Student: What surface does this 68-residue minibinder cover on bovine gamma-aminobutyric acid receptor-associated protein-like 2?

The target is: MKWMFKEDHSLEHRCVESAKIRAKYPDRVPVIVEKVSGSQIVDIDKRKYLVPSDITVAQFMWIIRKRIQLPSEKAIFLFVDKTVPQSSLTMGQLYEKEKDEDGFLYVAYSGENTFG

The starting binder is: NHHHNVLAPFGKTEEDPITELLIIIVKMFNRGMSPEEVTREALDLAGDDERLRRLARRIIREYVRENQ

This is the structural model for those sequences.
């Protein structure tokens, strides 16, 4: 997937920024959220989130759903490295397991259950 | 500043106020607080900001409906 955040910011800048966030907010993890290209779901213009490490993936998905104002009956799917993360993991567990080399966790969202 | 910054009652992160409100509500429910307790605390944090007060009430109602 092509990440706009990576297109807009150099690797050096992204590393500095994630390290700054981690140092300033040690109970949060830095997450980039972007829509999967071609998905029909609404594209939110906010990409960078400071997410508490102790909430679950399910709770984070709820926050994103509310941020984009999707009706609760509509499906939204989150993907990390082309796979659907376990919704019971904490965001801290997911971050440590799947963070990028730049120190950000990259999460894609879609209205479809396939990464495409 | 506590009495001159309408967003000061919420956490001191660089997160936007709407996302922070969502986060705080989730964390209060995770602590086992009742919807009534969460509402009271969220409104105390929102202070006199009518927009945030309305959002807090709506968000809490939706959380209870969607997560019970």
């Amino acid at each position: 997937m092509k990440w706009m955040f990576k297109e807009d910011h150099s690797l050096e800048h992204r590393c500095v920024e994630s390290a700054k966030i981690r140092a300033k907010y040690p109970d949060r993890v830095p997450v980039i959220v972007e829509k999967v290209s071609g998905s029909q779901i609404v594209d939110i213009d906010k990409r960078k989130y400071l997410v508490p490490s102790d909430i679950t993936v399910a709770q984070f998905m709820w926050i994103i759903r509310k941020r984009i104002q999707l009706p609760s009956e509509k499906a939204i799917f989150l993907f990390v490295d082309k796979t659907v993360p376990q919704s019971s993991l904490t965001m801290g567990q997911l971050y440590e397991k799947e963070k990028d080399e730049d120190g950000f966790l990259y999460v894609a969202y879609s209205g479809e259950n396939t990464f495409g | 500043n506590h009495h001159h910054n309408v967003l000061a009652p919420f956490g001191k992160t660089e997160e936007d106020p709407i996302t922070e409100l969502l986060i705080i509500i989730v964390k209060m429910f995770n602590r086992g607080m009742s919807p009534e307790e969460v509402t009271r605390e969220a409104l105390d944090l929102a202070g006199d900001d009518e927009r945030l007060r309305r959002l807090a009430r709506r968000i809490i109602r939706e959380y209870v409906r969607e997560n019970q």

Tutor: It covers a hydrophobic patch around target Tyr49, Pro52, Ile55, Trp62 and Ile63, bordered by positively charged Arg28, Lys46, Lys66 and Arg67. Every structure and binding effect here is computed by a prediction model, not measured. Each mutant is built on, and compared with, the best binder so far, called the reference.

Student: What do the binder swaps Lys12→Gly/Tyr63→Trp do?

Tutor: Predicted affinity is about unchanged, so the start remains the reference. Binder Lys12 only grazes target Tyr25, and glycine only grazes target Lys46. Although the binder shifts, either aromatic ring at its position 63 rests against target Trp62.

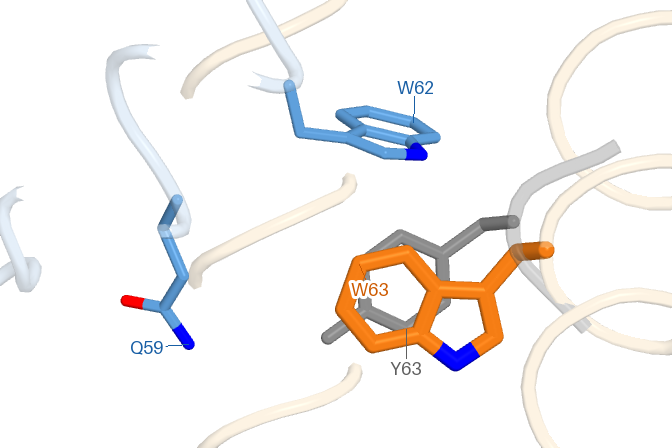
Binder Tyr63→Trp beside target Gln59 and Trp62, with the old side chain gray, the new one orange and target residues blue. Dashes in these pictures mark polar contacts in a single prediction; a bond that most other predictions lack is treated as absent in the text.

Student: And Pro9→Glu/Lys27→Leu?

Tutor: This mutant is predicted to bind better and becomes the reference. Binder position 27 gives up a salt bridge to target Asp54 but stays against target Pro52, whose nonpolar ring may suit leucine. Binder position 9 has no stable contact either way, though it could act indirectly, so neither swap earns sole credit.

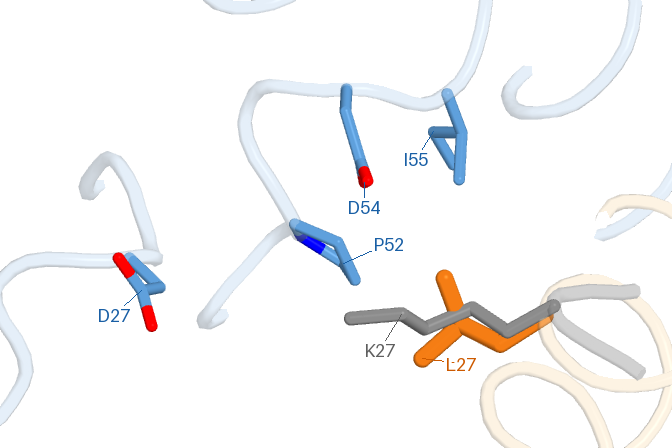
Binder Lys27→Leu with target Asp27, Pro52, Asp54 and Ile55.

Student: How does Glu15→Tyr/Glu66→Asp fare?

Tutor: Expected affinity hardly moves, and the reference stays. Binder position 15 trades its salt bridge with target Lys46 for a backbone hydrogen bond, and lies against target Lys48 and Leu50. Binder Asp66 keeps glutamate's links to target Trp62 and Lys66. The binder shifts and its Asp16 also loses a bridge to target Lys46, so gains and losses may cancel.

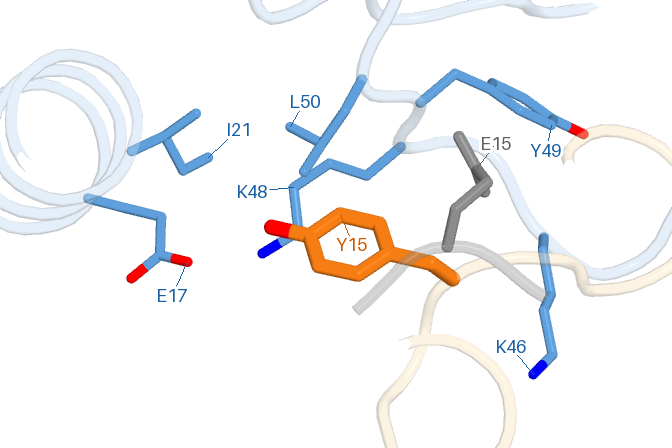
Binder Glu15→Tyr near target Lys46, Lys48, Tyr49 and Leu50.

Student: What about Asn30→His/Glu66→Leu?

Tutor: The pair is expected to reduce affinity sharply and is dropped. Binder His30 keeps the hydrogen bond to target Gln59 and adds contacts with target Asp54 and Ile55. Binder Leu66 touches target Trp62 but loses the hydrogen bond to it, along with the salt bridge to target Lys66. Removing that acid is a plausible cause, though histidine's bulk could also matter.

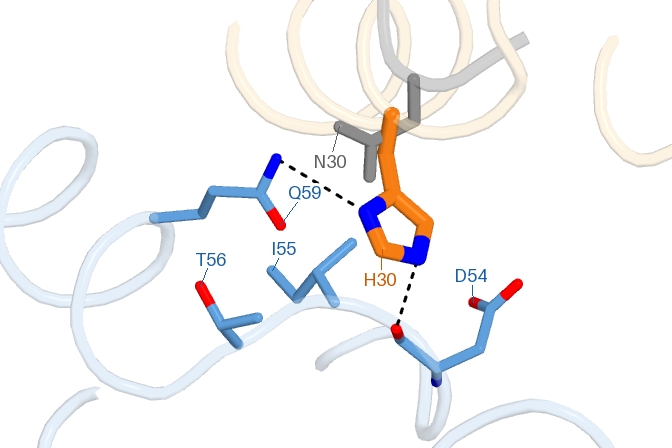
Binder Asn30→His with target Asp54, Ile55, Thr56 and Gln59.

Student: What happens with Thr19→Tyr/Ile23→Phe?

Tutor: It is predicted to bind about as well, leaving the reference in place. Binder Phe23 reaches beyond target Pro52 to Val51, Ile55, Phe60 and Ile63. Binder Tyr19 also covers more surface, but lacks threonine's hydrogen bond to target Arg67. Meanwhile binder Asp16 loses its bridges to target Lys46 and Arg67, perhaps offsetting the extra packing.

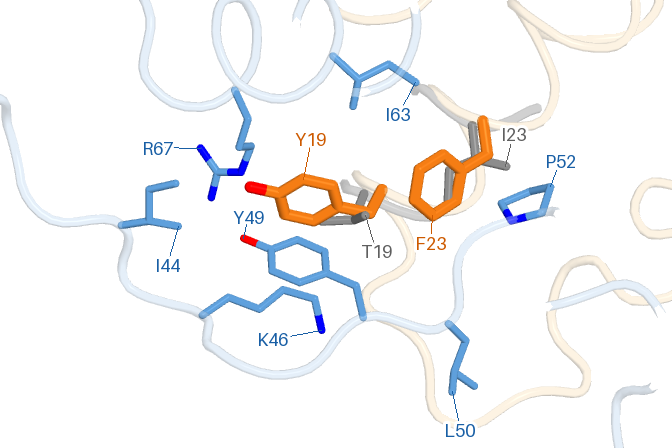
Binder Thr19→Tyr/Ile23→Phe among target Lys46, Tyr49, Pro52, Ile63 and Arg67.

Student: And Thr13→Ser/Val26→Ile/Glu62→Asp/Glu66→Asp?

Tutor: Predicted affinity stays level, so none is kept. Binder Ser13 still meets target Tyr25, and binder Ile26 adds target Ile55 to valine's contacts. Both shortened acids still pair with target Lys66, though binder Asp62 no longer packs against it. These swaps largely preserve the chemistry, which may explain the tie.

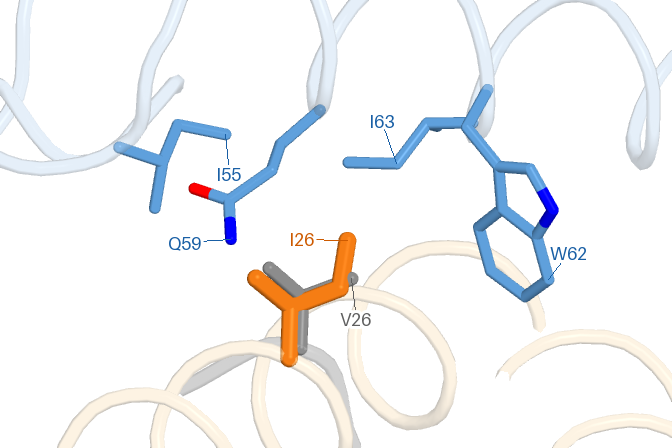
Binder Val26→Ile with target Ile55, Gln59, Trp62 and Ile63.

Student: What does Thr13→Ser/Asp49→His give?

Tutor: No appreciable change in affinity is expected, and the reference holds. Serine at binder position 13 sits against target Tyr25 as threonine does, suggesting that the methyl group is dispensable here. Binder position 49 makes no lasting target contact with either side chain.

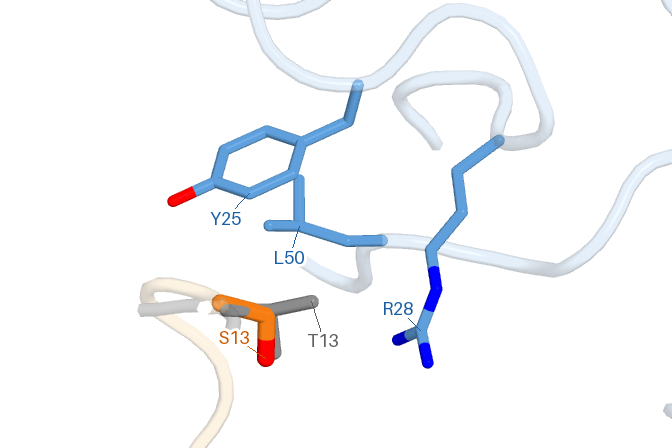
Binder Thr13→Ser beside target Tyr25, Arg28 and Leu50.

Student: How about Ile18→Trp/Ile59→Tyr?

Tutor: This mutant is predicted to bind much like the reference and is set aside. Binder Trp18 lies against target Arg67 and Gln69, where isoleucine only brushes the arginine. Binder Tyr59 keeps contact with target Lys66 but not Trp62, and binder Asp16 lets go of target Lys46. The new packing may merely compensate.

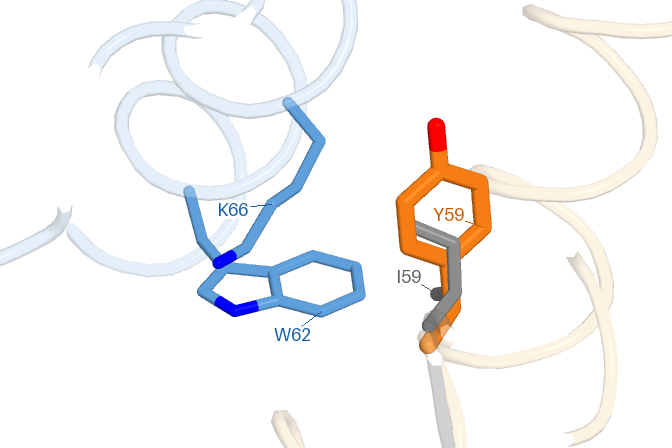
Binder Ile59→Tyr with target Trp62 and Lys66.

Student: And Thr19→Ile/Val26→Ser?

Tutor: It is predicted to bind far worse, so the reference stays. Binder Val26 nestles against target Gln59, Trp62 and Ile63, whereas serine offers only a backbone hydrogen bond to that glutamine. Binder Ile19 loses contact with target Lys46 and the hydrogen bond to target Arg67. A small polar residue probably suits the hydrophobic patch poorly, but the swaps are not separated.

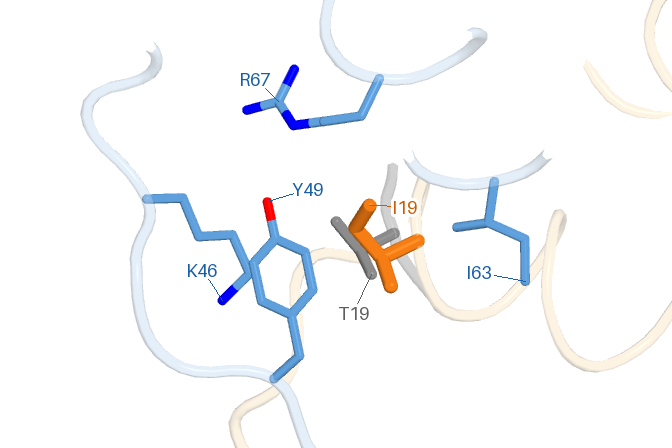
Binder Thr19→Ile among target Lys46, Tyr49, Ile63 and Arg67.

Student: What comes of Thr19→Asp/Glu62→Asp?

Tutor: These swaps are expected to reduce affinity and are not kept. Binder Asp19 replaces threonine's hydrogen bond with salt bridges to target Lys46 and Arg67, while binder Asp16 loses its own bridge to that lysine. Binder Asp62 retains its contacts with target Lys66. Perhaps the neighboring binder acids at 16 and 19 compete, or partly burying a charge costs more than it returns.

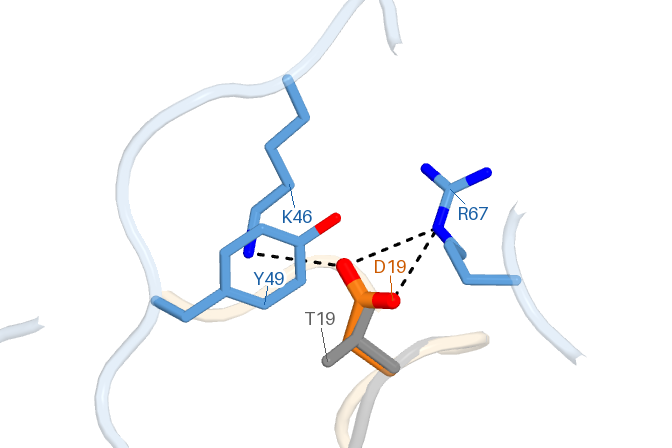
Binder Thr19→Asp with target Lys46, Tyr49 and Arg67.

Student: And Glu9→Leu/Lys12→Gly/Thr13→Ser/Val26→Ile?

Tutor: This mutant is predicted to bind worse and is discarded. Binder Ile26 again reaches target Ile55, but binder Leu9 only skims the target, and Gly12 and Ser13 make no stable contact. Binder Glu15 and Asp16 both lose their bridges to target Lys46. A loosened loop could be responsible, probably through the combination, since the swaps at 12 and 13 also occur in neutral mutants.

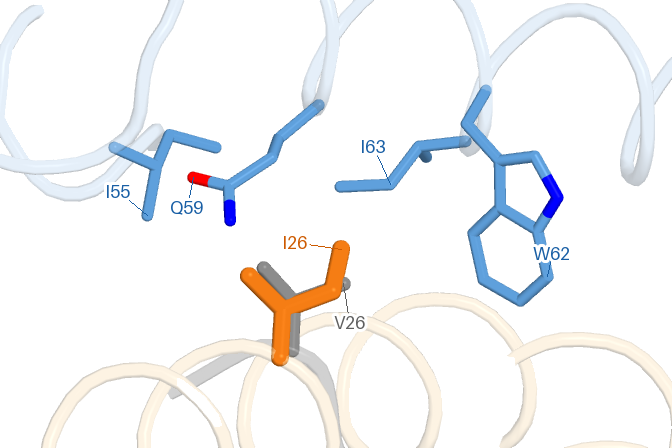
Binder Val26→Ile beside target Ile55, Gln59, Trp62 and Ile63.

Student: What about Val26→Ile/Ile59→Tyr?

Tutor: Together they are expected to enhance affinity, giving a new reference. Binder Ile26 extends valine's contacts to target Ile55, and binder Tyr59 keeps isoleucine's contacts with target Trp62 and Lys66. Binder Tyr63 gains a hydrogen bond to target Gln59, while binder Thr19 loses its bond to target Arg67. Fuller packing may explain the gain, but both swaps also appear in mutants that do not improve, so context seems to matter.

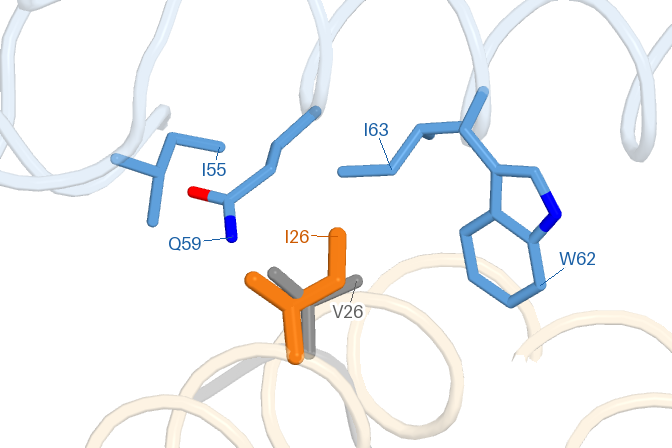
Binder Val26→Ile among target Ile55, Gln59, Trp62 and Ile63.

Student: How does Ala46→Val/Tyr63→Trp compare?

Tutor: Predicted affinity is about the same, and neither swap is adopted. Binder Trp63 stays on target Trp62 and exchanges tyrosine's hydrogen bond to target Gln59 for packing against it, so either ring seems acceptable. Binder position 46 has no consistent target contact before or after.

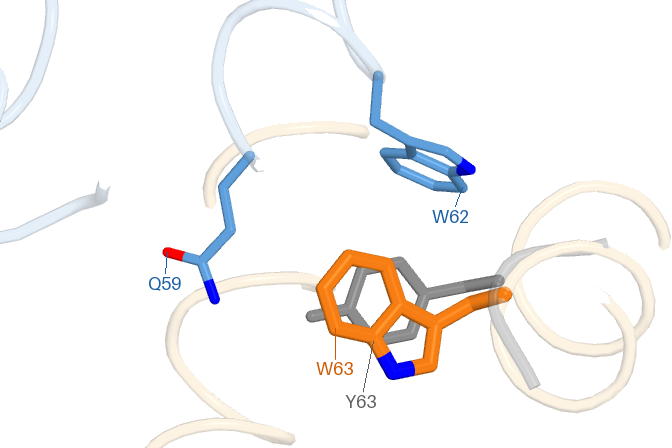
Binder Tyr63→Trp with target Gln59 and Trp62.

Student: And Asn30→Ser/Glu62→Tyr?

Tutor: Reduced affinity is expected, so the reference stands. Binder Ser30 preserves the hydrogen bond to target Gln59. Binder Tyr62 still leans on target Lys66 but cannot form glutamate's salt bridge, and binder Ile26 slips off target Ile55. The missing charge may contribute, although the shorter serine cannot be ruled out.

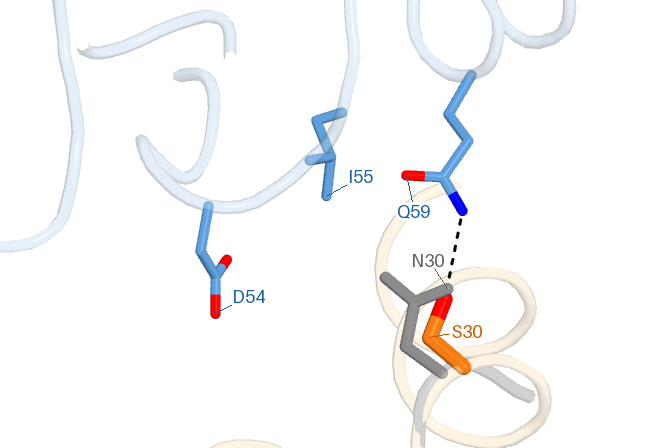
Binder Asn30→Ser near target Asp54, Ile55 and Gln59.

Student: What does Ile24→Gln/Ala46→Val/Glu50→Ala/Ile60→Val do?

Tutor: It is predicted to bind slightly better and becomes the reference. Binder Gln24 newly brushes target Arg28, the other swapped positions have no regular target contact either way, and binder Tyr59 loses touch with target Trp62. The contacts do not explain this small gain.

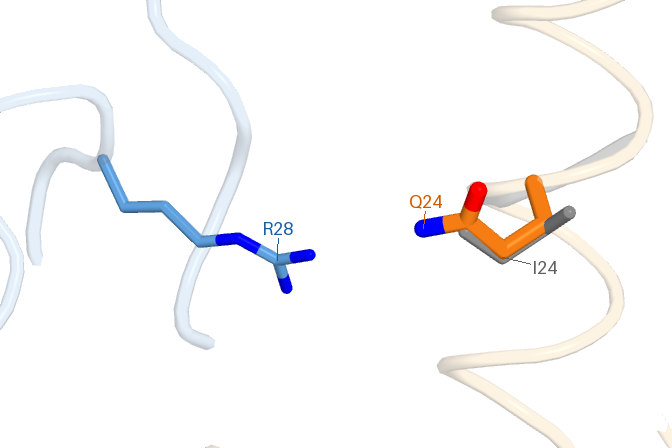
Binder Ile24→Gln beside target Arg28.

Student: Which binder ranks best overall?

Tutor: That last mutant, which is predicted to bind far better than the start. It carries Pro9→Glu/Ile24→Gln/Val26→Ile/Lys27→Leu/Ala46→Val/Glu50→Ala/Ile59→Tyr/Ile60→Val.

Its sequence is: NHHHNVLAEFGKTEEDPITELLIQIILMFNRGMSPEEVTREALDLVGDDARLRRLARRYVREYVRENQ

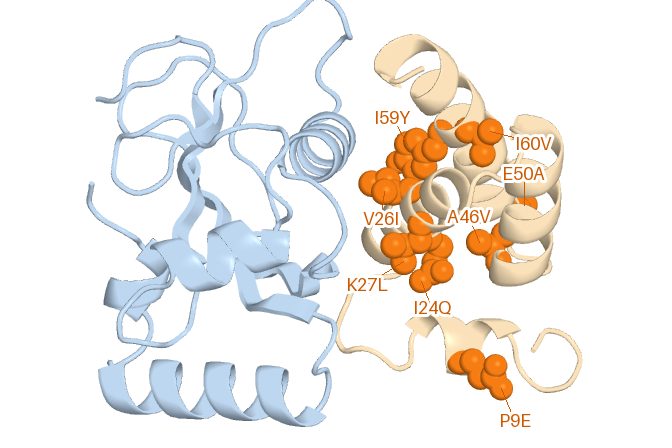
The whole final complex, with the target pale blue, the binder pale orange and side chains that differ from the start as orange spheres.

Student: So what does this target want from a binder?

Tutor: The predictions favor a nonpolar helix face, with binder Leu22, Ile23, Ile26 and Leu27 covering target Pro52, Ile55, Trp62 and Ile63. Alongside it, an aromatic ring at binder position 63 meets target Trp62, binder Tyr59 rests on target Lys66, and binder Asn30 hydrogen-bonds to target Gln59.

Around that patch, they favor acids facing the positive rim: binder Glu15 and Asp16 toward target Lys46, the latter also toward target Arg67, binder Glu20 toward target Arg28, and binder Glu62 and Glu66 toward target Lys66. Threonine suits binder position 19, where tyrosine appears tolerated but isoleucine and aspartate occur only in mutants predicted to bind worse.

The predictions argue against a small polar residue at binder position 26, removing the charge at 62 or 66, or changes that draw the loop around 12 to 16 off the target. Each warning is an inference from combined swaps. Larger side chains bring no clear predicted gain in the mutants where binder Asp16 loses its hold on target Lys46.